# Designing a minibinder for zebrafish FGF8b

The target is fibroblast growth factor 8b from Danio rerio.

Target sequence: SISMPNFKHHVTEQSRLSDRMSRRLTRTYQLYSRTSGKHVQVLGNKRVNANAEDGDIHAKLVVETDTFGSRVRIRGAKTGYYICMNKKGKLIGRRKGRGKDCIFTEIVLENNYTALQNAKYKGWYMAFTRKGRPRKAMQTRQHQREAHFMKRLPRGHLLTEQKPFDLIPYPLNKRTKHHQRASVN

Starting binder: NKKLTDEEENEEEVKEVEKKEKKEFERLMRIVKRELRLLGLSEEWEEFKRYMEGRFERAKEPSPAAMKGVLWQLRNTIKFLEKARREANQ

The predicted pose of the binder on its target:
């Protein structure tokens, strides 16, 4: 059976779990390109390349998991742009990463590298040349070195938890208004 | 009639995603309202509605993960209420 206190408690706990899940779905790391020997970055001019040195502020990527699976959105920590793929098979930075063209499926290969397949343009992979230039996706297959990455923490990296997106608690029993922590707003 | 640029196609896709999220939020909210009514908890609705609308609005800006969390929360609340209703009917 359910009552008012049980319902309010449920909502409170679900809000906390929702916020915790959002934070656990986000990681920060660098993506090392097998071919360039350097790291993936998205620059302020929205260009994407694999020329960032280890520890470069632009090499730091915020990686958001779309589900509990292997689908991710990747944005530059410095610039805020998401790495996406357009209909011409080119990697491009976008301010809002809401589209499926900004989602990649992580595929762990037998050689322990990771390939990143675009969720909108299936069969198209993130790829870079030896000089770190983006390679058009229609020219790239999963087994080619240009499409292989490793996740790396930068030198001196300190793992930083993101703040909860919502600090406003669900209102509880009337006793909370007398001696409880101050509410915002 | 006209072929869209890459940026225009992206903007349409983003709007479509946001529209679908809003429609899904509203759909789930209607289900919670109904379940609360069926359990005799209609008085909980207005406070819950205000709270979740606020969470939905605040989730729009930080990241897509925040919005997924809000929708996930509603689905779990519906499951919780449906379970309670089924048990009350046994």
């Amino acid at each position: 059976s359910i009552s008012m206190p049980n319902f309010k408690h449920h909502v409170t706990e679900q809000s906390r779990l929702s916020d915790r899940m959002s934070r656990r779905l986000t990681r920060t790391y660098q993506l090392y390109s097998r071919t360039s020997g350097k790291h993936v970055q998205v620059l302020g001019n929205k260009r994407v390349n694999a020329n960032a040195e280890d520890g470069d502020i632009h090499a730091k990527l915020v990686v958001e998991t779309d589900t509990f699976g292997s689908r991710v959105r990747i944005r530059g920590a410095k610039t805020g742009y998401y790495i996406c793929m357009n209909k011409k098979g080119k990697l491009i930075g976008r301010r809002k990463g809401r589209g499926k063209d900004c989602i990649f499926t992580e595929i762990v290969l037998e050689n322990n590298y990771t390939a990143l397949q675009n969720a909108k343009y299936k069969g198209w992979y993130m790829a870079f040349t030896r000089k770190g230039r983006p390679r058009k996706a229609m020219q790239t297959r999963q087994h080619q070195r240009e499409a292989h990455f490793m996740k790396r923490l930068p030198r001196g990296h300190l793992l930083t938890e993101q703040k909860p997106f919502d600090l406003i608690p669900y209102p509880l029993n009337k006793r909370t208004k007398h001696h409880q922590r101050a509410s915002v707003n | 009639n006209k072929k869209l640029t890459d940026e225009e196609e992206n903007e349409e896709e983003v709007k479509e995603v946001e529209k679908k999220e809003k429609k899904e939020f509203e759909r789930l909210m209607r289900i919670v309202k109904r379940e609360l009514r069926l359990l005799g908890l209609s008085e909980e609705w207005e406070e819950f509605k205000r709270y979740m609308e606020g969470r939905f609005e605040r989730a729009k800006e930080p990241s897509p993960a925040a919005m997924k969390g809000v929708l996930w929360q509603l689905r779990n609340t519906i499951k919780f209420l449906e379970k309670a209703r089924r048990e009350a009917n046994q």

Every structure and outcome here is a computer prediction, not a laboratory measurement.

## The target's first helix and the patch near N86

Q: What happens when the binder takes the swaps K68N and N76Q?

A: Predicted binding holds steady, so the start remains the running best. Binder position 68 trades a salt bridge with target D66 for a hydrogen bond to target T67. The longer Q76 rests against target Q14 instead of hydrogen bonding to it.

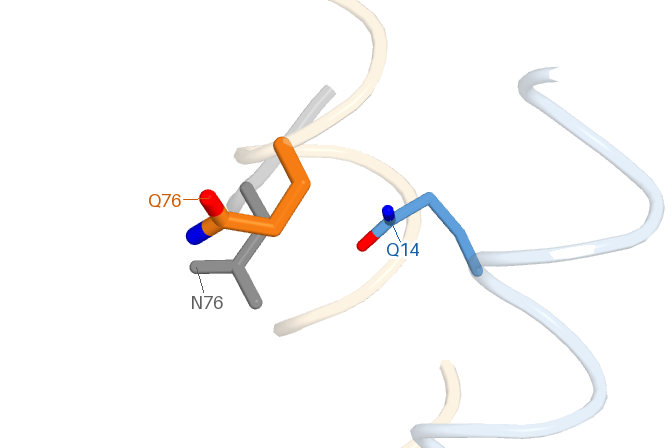
N76Q beside target Q14, with the old side chain gray, the new one orange and the target residue blue. Throughout, dashed lines are the polar contacts of just the one model drawn; the discussion ignores those that don't recur across predictions.

Q: What about K22R, Y51H and R55K?

A: They are expected to make little difference and are dropped. The smaller H51 keeps its hydrogen bonds but leaves target V11. K55 gives up arginine's contacts, including a salt bridge with target D19, and lies against target L167. Binder position 22 has no lasting contact either way.

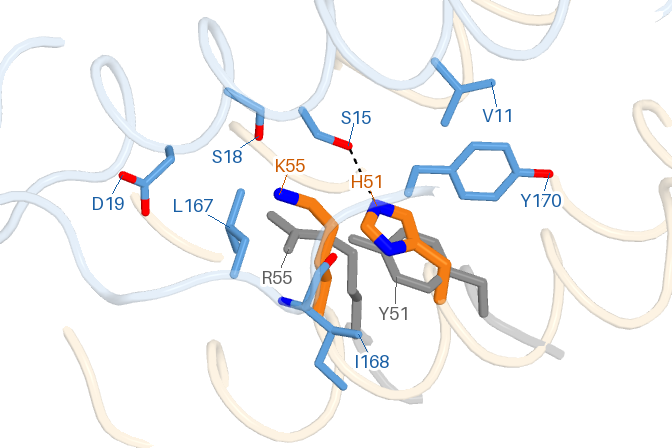
Y51H and R55K near target V11, S15, D19 and L167.

Q: How do D6E and A59F fare?

A: Predicted binding hardly shifts, and neither stays. Binder E6 still hydrogen bonds to target N86, and F59 meets target F165 as alanine does, so the larger side chains mostly repeat existing contacts.

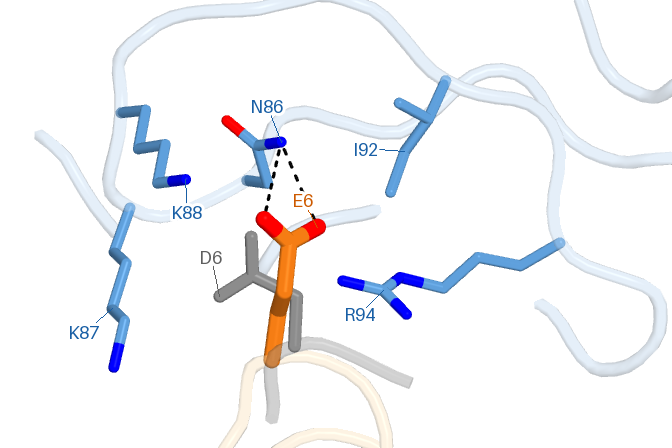
D6E near target N86, K87 and R94.

Q: What comes of P62G with W72S?

A: The pair is expected neither to help nor to hurt, and is set aside. Binder W72 covers target L17, S18 and M21, whereas serine only grazes M21. Position 62 has no stable contact before or after. The contacts do not explain why losing the ring is tolerated.

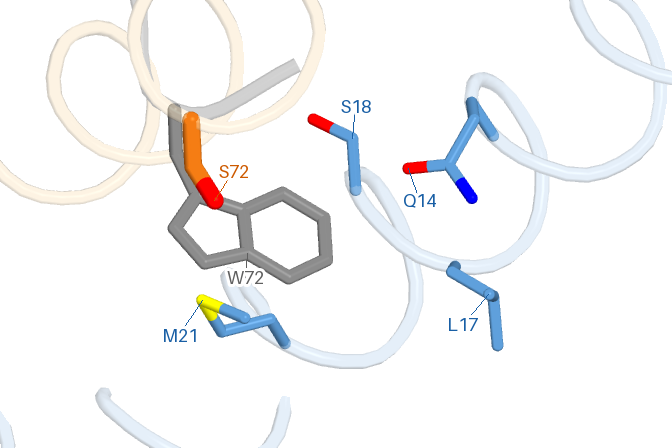
W72S with target L17, S18 and M21.

Q: And K20E with A65I?

A: This step leaves predicted binding about level and the running best unchanged. Binder A65 just brushes target S22, while isoleucine fits against target S22, L25 and E64. Position 20 stays out of contact. Added packing need not bring a gain.

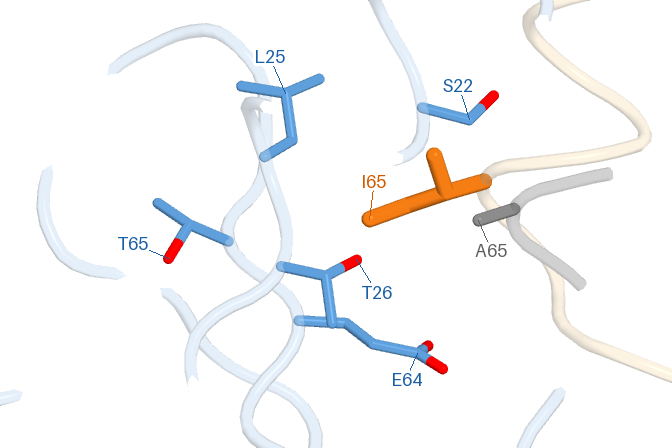
A65I among target S22, L25 and E64.

## Around target F7, S18, R94 and R98

Q: What do E7D and L41M do?

A: They are predicted to boost binding and become part of the running best. Binder D7 forms a salt bridge with target R94, which glutamate scarcely meets. Flexible M41 keeps leucine's contact with target I2 and also reaches target F7, a natural partner for a nonpolar chain. Either swap could be responsible.

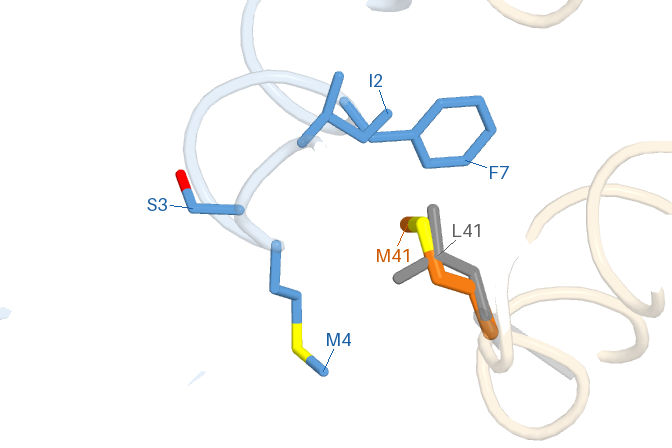
L41M beside target I2, M4 and F7.

Q: Where do V17I, E43N and G69A take that design?

A: The trio is expected to help, and all are carried forward. Binder I17 lies against target R98, which valine only skims. A69 packs against target S18 and S22, where glycine offers a backbone hydrogen bond to S18. N43 lets go of target M4. Small nonpolar additions may fill gaps, though no swap is tested alone.

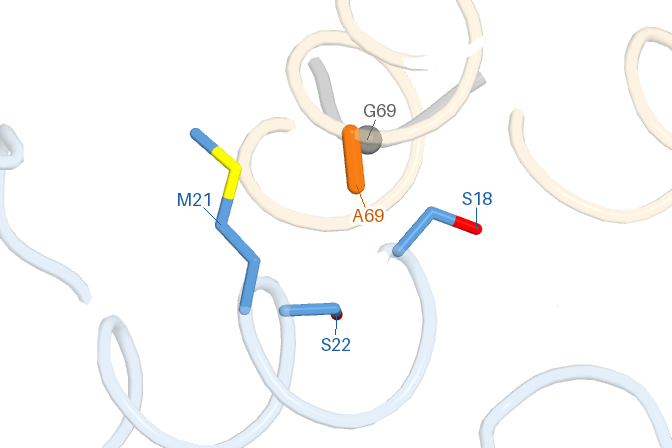
G69A with target S18, M21 and S22.

## Target V11 to L25 and the C-terminal tail

Q: What is the effect of E12L with Y51H?

A: Binding is predicted to diminish, so both are discarded. Binder position 12 makes no regular contact in either form. H51 retains hydrogen bonds to target S15 and the I168 backbone but loses tyrosine's packing against target V11 and I168. That loss is an uncertain explanation, since the earlier step containing Y51H is neutral.

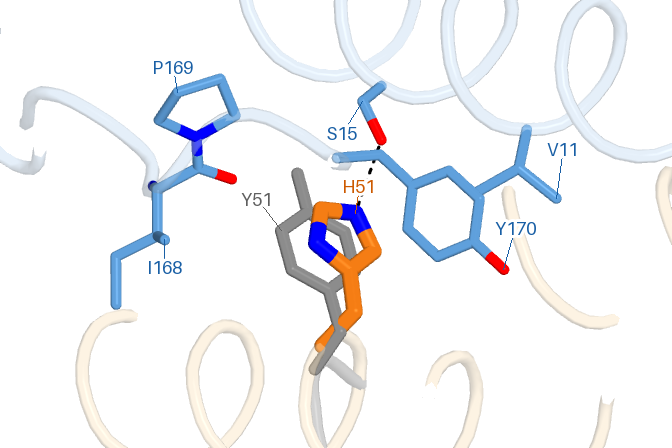
Y51H near target V11, S15, I168 and Y170.

Q: Suppose Y51H comes with K22R and A65V instead?

A: This combination is expected to hurt, and the running best stands. Binder H51 sheds the same packing, R22 finds no partner, and V65 adds target E64 to alanine's contact with target L25. Elsewhere, binder D6 and D7 lose their salt bridges to target R94, which may contribute.

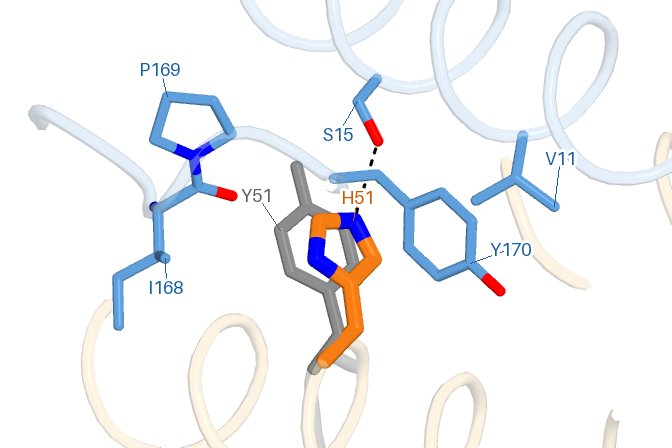
Y51H with target V11, S15 and I168 to Y170.

Q: How about K60F, A65L and A69N?

A: These swaps are predicted to diminish binding and are left behind. Binder position 60 goes from grazing target R98 to a backbone hydrogen bond with it, and L65 extends beyond target L25 to S22 and F165. N69 replaces alanine's packing with a hydrogen bond to target S22. That spot may prefer a small side chain, though the swaps cannot be separated.

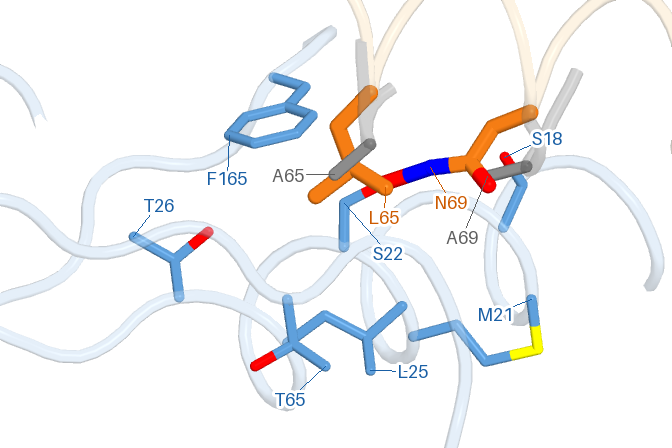
A65L and A69N near target S18, S22, L25 and F165.

## Along the target helix from M4 to S22

Q: What follows from D6Q, Q73Y and F80T?

A: The step is expected to hurt badly and is rejected. Uncharged binder Q6 loses the salt bridge to target R94. Y73 gains a hydrogen bond to the backbone of target V11 but lacks glutamine's bond to target S18. T80 hydrogen bonds to target H10 while abandoning target F7. Lost charge pairing and aromatic packing plausibly outweigh the new bonds.

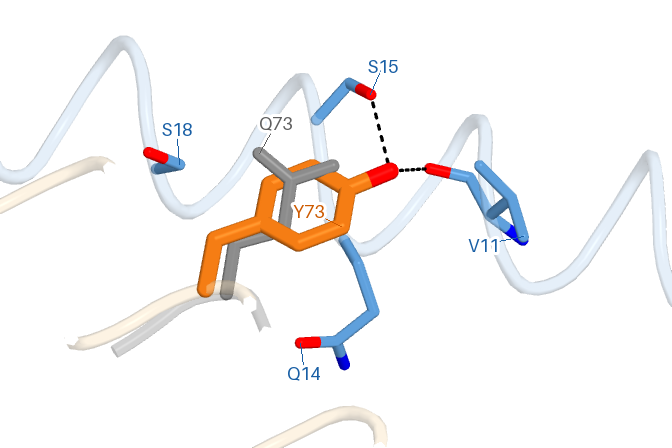
Q73Y facing target V11, Q14, S15 and S18.

Q: What if the swaps are E44L, P64S and A66Y?

A: Predicted binding diminishes, and none is kept. Binder L44 touches target M4 and F7 but cannot replace glutamate's salt bridge to target K8, a possible cause. S64 hydrogen bonds to target R73 where proline packs, and Y66 adds target S22 to its contact with target F165.

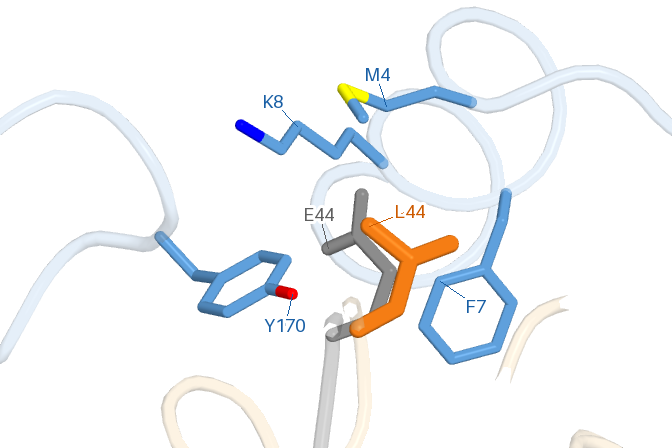
E44L beside target M4, F7 and K8.

Q: How does the design respond to E21V, L39M and R55Y?

A: They are predicted to diminish binding sharply, so the running best stays. Binder V21 loses the salt bridge to target R98. Y55 still hydrogen bonds to target S18 but forfeits arginine's bridges to target D19 and D166. M39 gains contact with target I2, apparently too little to offset the missing charges.

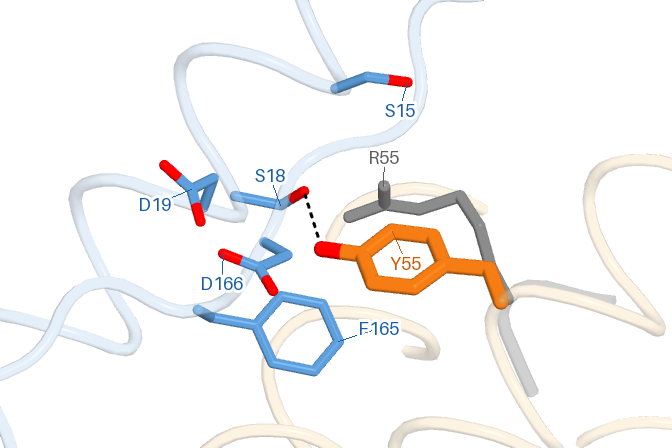
R55Y near target S18, D19, F165 and D166.

Q: What do K22R, R55K and P62A bring?

A: Little change in binding is expected, and they are not adopted. Binder K55 loses target D19 but keeps the bridge to target D166, so retaining positive charge may be enough. A62 lacks proline's backbone hydrogen bond to target Y82, and position 22 again engages nothing steadily.

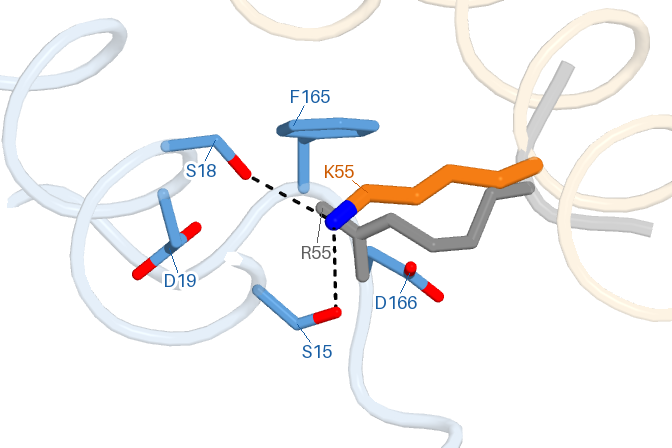
R55K with target S15, S18, D19 and D166.

Q: And Y51H, P62A and A65V together?

A: They are expected to help slightly and join the running best. Of tyrosine's contacts, binder H51 keeps only the hydrogen bond to target S15. A62 loses the bond to target Y82, while V65 spreads from target L25 to S22 and E64. That packing might compensate, but Y51H and A65V are predicted to hurt when combined with K22R, and the contacts do not clearly explain the reversal.

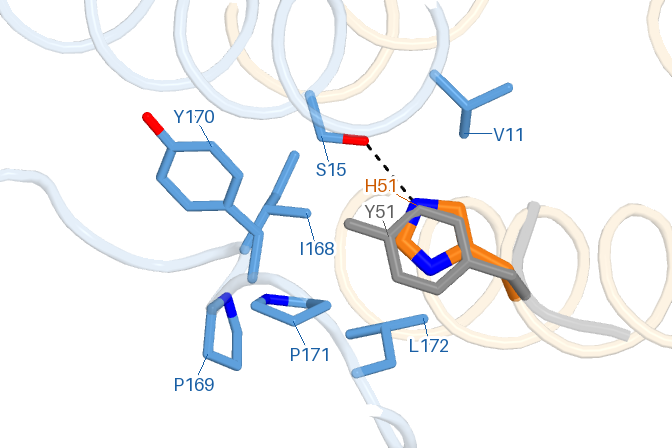
Y51H beside target V11, S15 and I168 to L172.

## The whole interface

The overall best carries E7D, V17I, L41M, E43N, Y51H, P62A, A65V and G69A. Together they are predicted to boost binding greatly over the start, with moderate confidence in the modelled interface.

Final binder: NKKLTDDEENEEEVKEIEKKEKKEFERLMRIVKRELRLLGMSNEWEEFKRHMEGRFERAKEASPVAMKAVLWQLRNTIKFLEKARREANQ

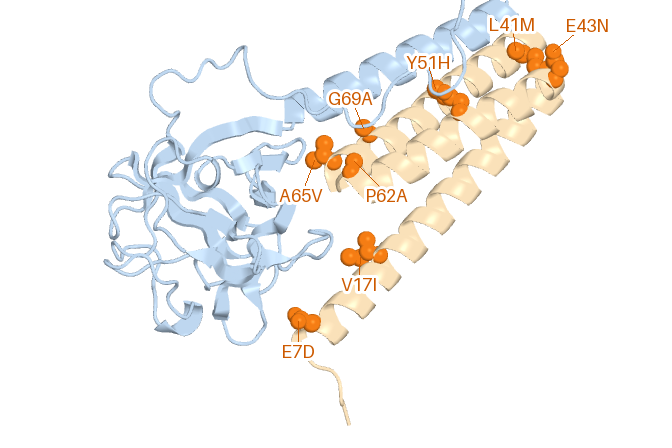
The final complex, with the target pale blue, the binder pale orange and side chains that differ from the start as orange spheres.

The predictions favor acidic side chains on the binder's first helix, facing the target's basic patch. Binder D6 and E9 pair with target K87, while binder D7, E13, E18 and E21 pair with target R94, K120, K96 and R98 respectively. Nonpolar binder I17 also rests against target R98.

Around target I2 and F7, they favor a hydrophobic cluster including binder M41, F48, F80 and L81, with binder E44 and E47 pairing with target K8. Target S15, S18 and D19 suit polar partners, supplied by binder H51, Q73 and a positive residue at 55. Near target S22 and L25, the favored design uses compact nonpolar side chains, A69 and V65.

The predictions argue against removing charge at binder positions 6, 21, 44 and 55, enlarging 69 beyond alanine or 73 to tyrosine, and giving up the ring at 80. Each warning is an inference from swaps made in groups.